The target is a DUF3783 domain-containing protein from Eubacteriales.

Target sequence: MDFKNINTLPTYSDDRICVLLYNFNSKDLSMLKNICNLIGLKDQIVLVPKNATTLVKDILNNNIDESCEDGLKHNAVIFNNVDHVKIHSFMEALKKFRIQRPLIAVVTETSIDWELNTVIQNLIEEREALKSGKPLNH

Starting nanobody, numbered sequentially along the chain: EVQLVESGGGLVQPGGSLRLSCAASGFTIRMLALSWVRQAPGKGLEWIGRIRSSGSTDYNPSLKSLVTISRDNSKNTLYLQMNSLRAEDTATYYCARETIGYGSPPYWGQGTTVTVSS

All structures and outcomes here are computed rather than measured, with effects on binding judged by scoring predicted complexes.

## Variant 1

What do R50S and Y107F do to the starting design?

Computed binding stays about level, so the start remains the running best. In CDR2, Arg50's salt bridge to target Glu109 gives way to a serine that only grazes target Leu9. In CDR3, Phe107 keeps the tyrosine's packing on target Ala129 and adds Glu126 and Leu130. The loss and gain may cancel, or both may matter little.

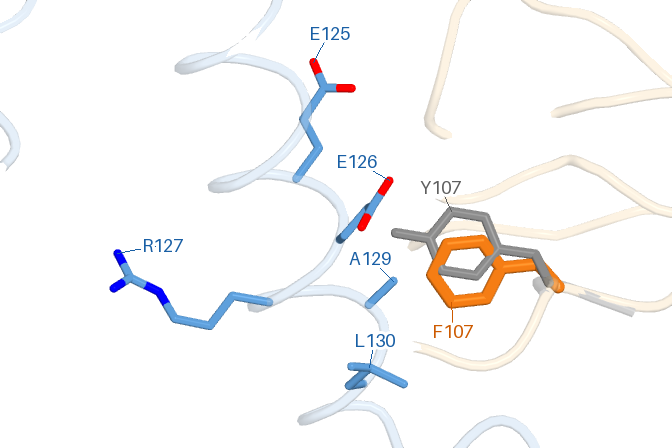
Y107F near target Glu126, Ala129 and Leu130, with the old side chain gray, the new one orange and target residues blue. In every panel, a dashed line is a polar contact in that particular model; the text counts only contacts that most of the models share.

## Variant 2

How do three aromatic changes in CDR3, R97Y, I100F and G101F, fare?

The variant is predicted to bind far more weakly and cannot be placed reliably on the target. Previously, Arg97 bonded to target Asn122 and Glu125, Ile100 packed against target Trp114, Val119 and Leu123, and Gly101's backbone hydrogen-bonded to target Glu126. The rings may crowd this close fit, though none can be singled out.

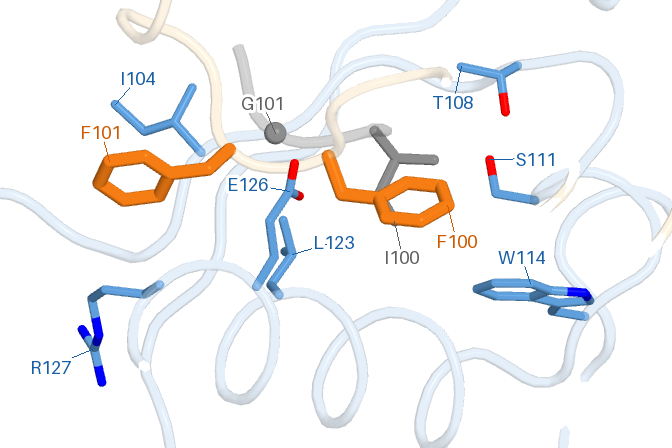
I100F and G101F among target Trp114, Leu123 and Glu126.

## Variant 3

What happens with I100W alone?

Computed binding drops sharply. Besides its nonpolar packing, Ile100 makes backbone hydrogen bonds to target Val106 and Glu126. With tryptophan, no dependable complex emerges. Both side chains are hydrophobic, so size or shape is the likely problem: an indole may not fit where isoleucine does.

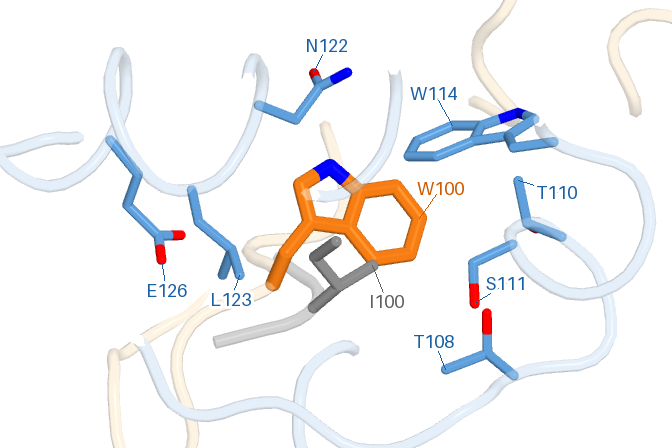
I100W beside target Trp114, Asn122, Leu123 and Glu126.

## Variant 4

Where do S53A, S56A and P105G leave the design?

It is inferior by the score, and the start stays in place. CDR2 positions 53 and 56 have no lasting target contact before or after. In CDR3, Pro105 rested on target Leu130, whereas glycine merely brushes target Asn7. Binder Tyr102 gains a backbone hydrogen bond to target Arg101. Lost packing could contribute, but the three effects are not separated.

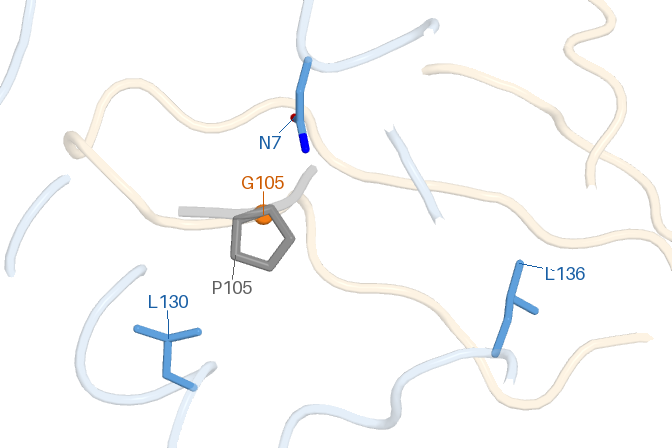
P105G with target Asn7, Leu130 and Leu136.

## Variant 5

What if S53A and P105G come with R30S instead?

Computed binding goes up, and all three changes enter the running best. Positions 30, in CDR1, and 53 make no steady contact either way, and Gly105 only skims target Leu136.

Other contacts rearrange. Binder Arg97 gains a salt bridge to target Glu126 and loses its hydrogen bond to Asn122. Binder Glu98 and Ile100 gain packing on target Thr110 and Asn122, respectively. Ile100's backbone bond to target Val106 disappears, as does binder Val2's contact with target Ala129. Variant 4 shares S53A and P105G, so the difference points to position 30 or 56, although neither has contacts that explain it.

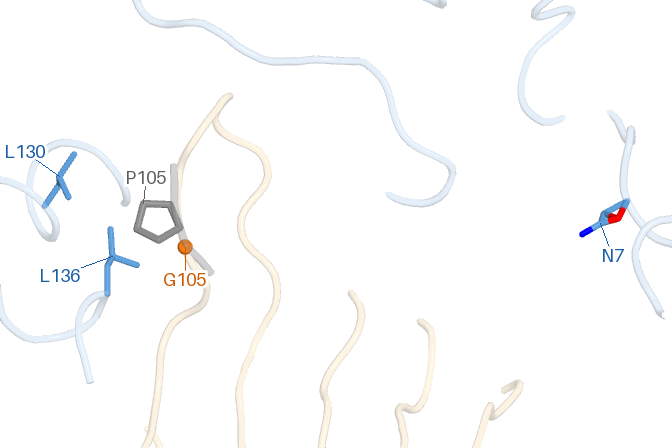
P105G near target Asn7, Leu130 and Leu136.

## Variant 6

Does T57I make a difference?

The score is essentially unchanged, and the change is not kept. Neither threonine nor isoleucine engages the target from this CDR2 position. Binder Met31 loses its backbone hydrogen bond to target Trp114, at no evident cost.

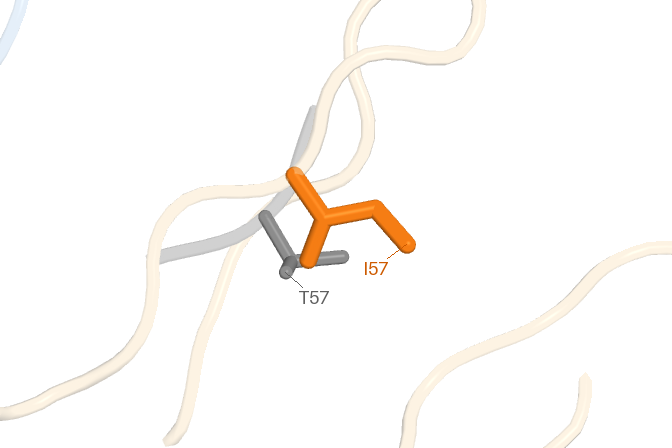
T57I, with no target residue close enough to draw.

## Variant 7

How does the design respond to L32V, R97Y and Y102I?

Much weaker binding is predicted, with no trustworthy pose. In the running best, Leu32 in CDR1 packs on target Trp114 and Arg97 pairs with target Glu126. Tyr102 hydrogen-bonds to target His84 and lies against Ile87, Ile104 and Val106. A shorter side chain at 32, a lost charge at 97 or a missing ring at 102 could each contribute.

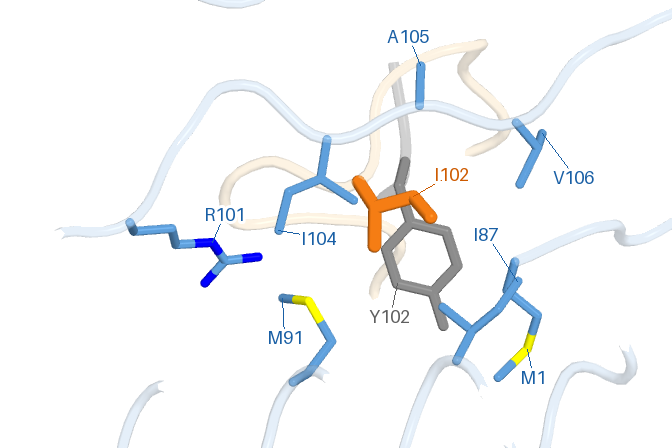
Y102I beside target Ile87, Ile104 and Val106.

## Variant 8

What follows from pairing I100F with G105I?

This variant is far inferior by the score, and its placement is uncertain. Ile100 had nestled among target Trp114, Val119, Asn122 and Leu123, while Gly105 hardly reached target Leu136. A poorly fitting ring at 100 would agree with I100W, but the branched side chain at 105 may also disturb the loop.

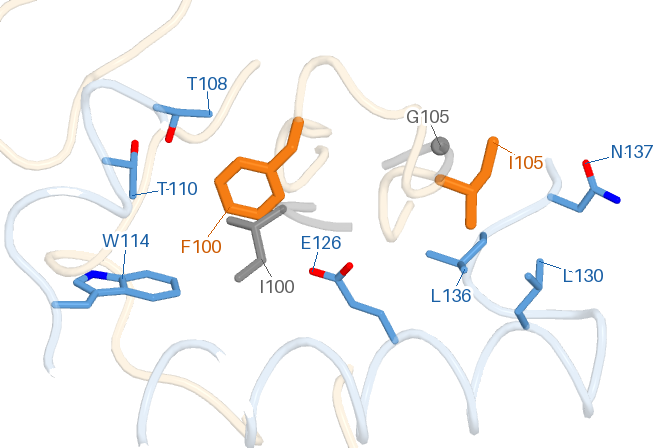
I100F and G105I, laid onto the earlier design's pose, near target Trp114, Glu126 and Leu136.

## Variant 9

And G105S on its own?

The design is predicted to bind more tightly and becomes the running best. Glycine's faint contact with target Leu136 goes, and serine has no steady partner, so contacts do not explain the gain. One possibility is that serine, being less flexible, steadies CDR3.

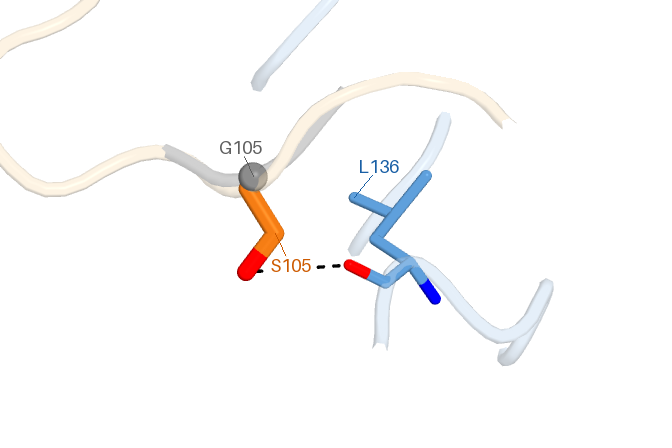
G105S beside target Leu136.

## Variant 10

How does T57I behave with Ser105 present?

Computed binding again holds about even, and Thr57 stays. The pose shifts, but position 57 still makes no consistent target contact, so the extra hydrophobic surface apparently has nothing to pack against.

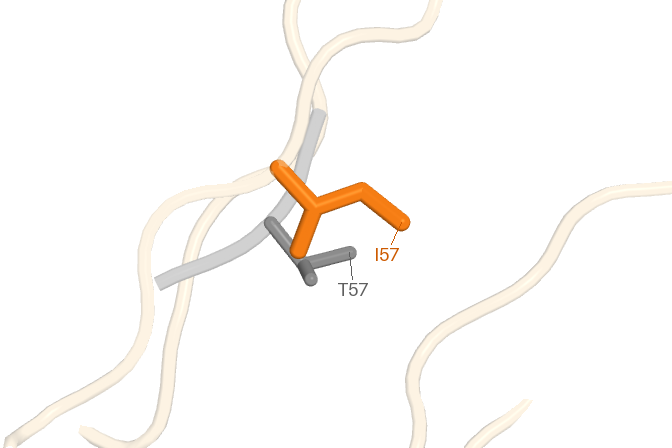
T57I, with no target residue within drawing range.

## Variant 11

What is the effect of adding charges through S104D and Y107K?

Computed binding falls steeply, leaving no reliable pose. Ser104 lightly touched target Glu126, and Tyr107 packed against target Glu126 and Ala129. Aspartate may repel the glutamate, and lysine lacks a flat ring to lay on that helix. Either or both could be responsible.

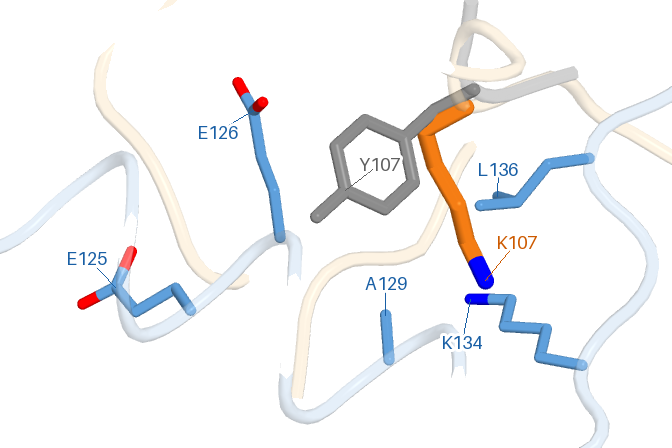
Y107K, laid onto the earlier design's pose, near target Glu125, Glu126 and Ala129.

## Variant 12

How do R52Y, R97L and Y102H compare with the running best?

The combination is far inferior by the score and yields no convincing complex. Arg52 and Arg97 had formed salt bridges with target Glu109 and Glu126, respectively, which their neutral replacements cannot do. Histidine at 102 is also smaller and more polar than tyrosine, perhaps a poor match for target Ile87, Ile104 and Val106. The individual costs are unknown.

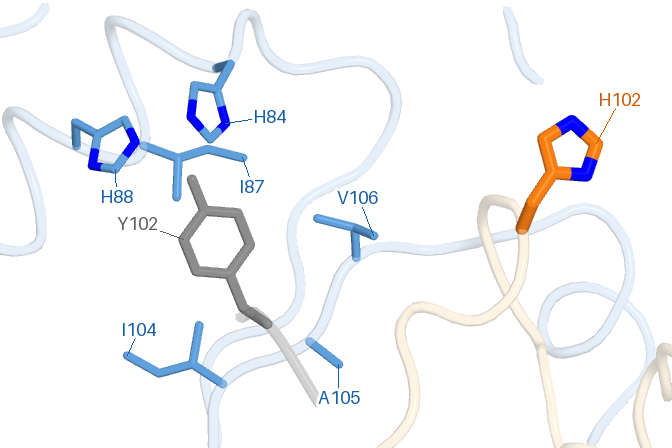
Y102H, laid onto the earlier design's pose, among target His84, Ile87 and Ile104.

## Variant 13

What comes of G101N with Y102F?

Predicted binding is far weaker, and the binder finds no dependable position. Gly101's backbone had bonded to target Glu126, a close approach that may leave little room for a side chain. Phenylalanine keeps Tyr102's ring but lacks the hydroxyl for a hydrogen bond to target His84. This pair cannot show which matters more.

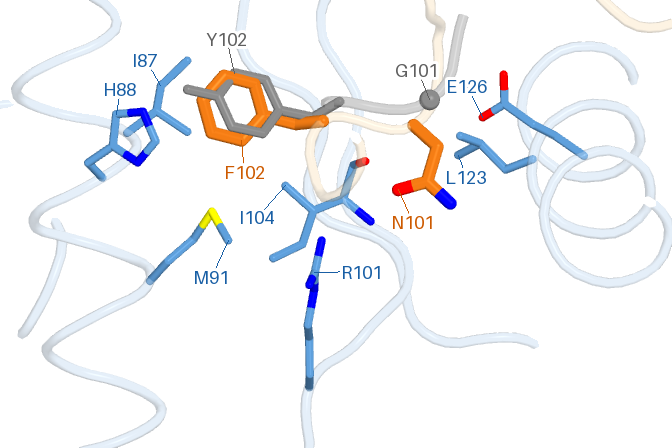
Y102F and G101N near target Ile87, Ile104, Leu123 and Glu126.

## Variant 14

Where does a variant with Y102I, S104R and S105D rank?

It is far inferior by the score, with its pose unresolved. The serines had little or no target contact, whereas Tyr102 spanned the target's helical His84 and Ile87 and its strand residues Ile104 and Val106. Losing that ring is a plausible cause, as in Variant 7, but the new charges may contribute.

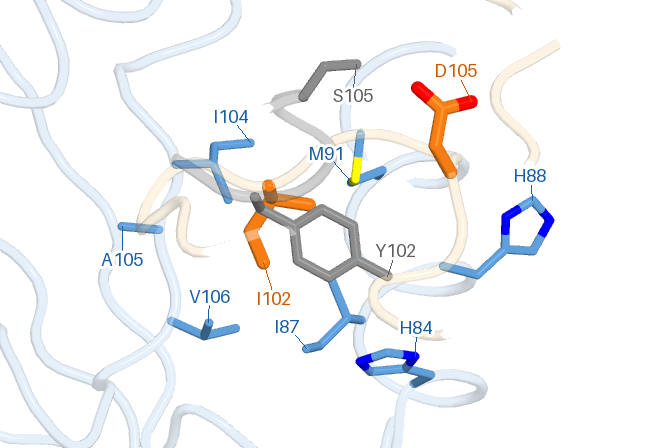
Y102I and S105D with target His84, Ile87, Ile104 and Val106.

## Variant 15

What do M31R and S105G do together?

Computed binding goes down a long way, and no pose is credible. S105G simply restores the sequence of Variant 5, which had a defined pose, so M31R is implicated. Met31 in CDR1 packed on target Trp114 and hydrogen-bonded to it through the backbone. Charged arginine probably suits that spot less well than nonpolar methionine.

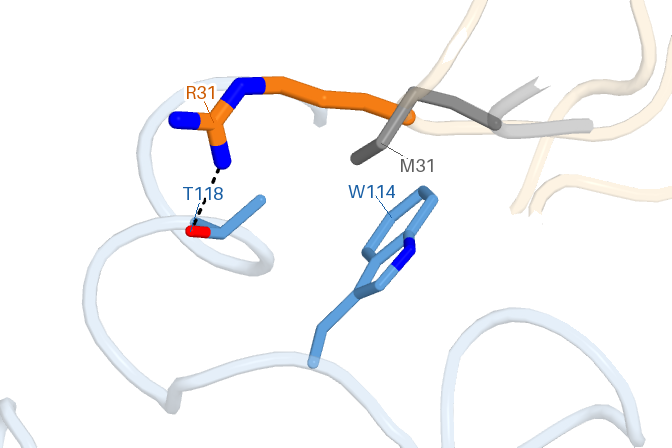
M31R beside target Trp114 and Thr118.

## Variant 16

How does the design fare with R52K and S105P?

It is predicted to bind far more tightly, and both changes are kept. Lys52 preserves arginine's salt bridge to target Glu109. Pro105 packs against target Leu130, where serine had no stable contact, and its ring may also stiffen CDR3. The gain cannot be assigned to either change alone.

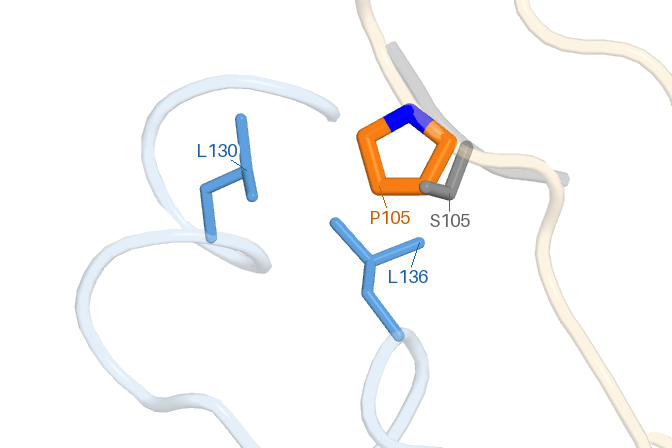
S105P beside target Leu130 and Leu136.

## What the target wants

Variant 16 is the best overall, far superior to the start by the score, with a confidently predicted interface. It differs from the start by R30S, R52K and S53A, since position 105 has returned to proline.

Final sequence: EVQLVESGGGLVQPGGSLRLSCAASGFTISMLALSWVRQAPGKGLEWIGRIKASGSTDYNPSLKSLVTISRDNSKNTLYLQMNSLRAEDTATYYCARETIGYGSPPYWGQGTTVTVSS

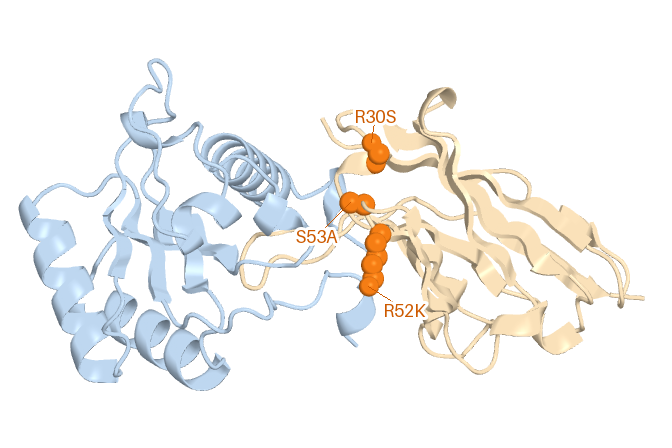
The whole final complex, with the target pale blue, the binder pale orange and side chains that differ from the start as orange spheres.

The predictions favor an interface carried mainly by CDR3. Binder position 100 suits a medium-sized aliphatic side chain, isoleucine, against target Trp114, Val119 and Leu123. Gly101 offers its backbone to target Glu126. Tyr102 supplies a hydroxyl for target His84, a ring for Ile87, Ile104 and Val106, and backbone pairing with Ile104. The evidence for positions 101 and 102 comes only from combined changes.

Around this core, the favored design sets positive Lys52 and Arg97 opposite target Glu109 and Glu126, and nonpolar Met31 and Leu32 on target Trp114. Binder Glu98 hydrogen-bonds to target Thr8 and Thr110, Pro105 covers target Leu130, and an aromatic ring at 107 lies on target Ala129.

The predictions argue most directly against tryptophan at binder position 100 and arginine at 31. They also disfavor combinations that put phenylalanine at 100, enlarge Gly101, replace Tyr102, remove Arg97's charge or add charges at 104, 105 or 107.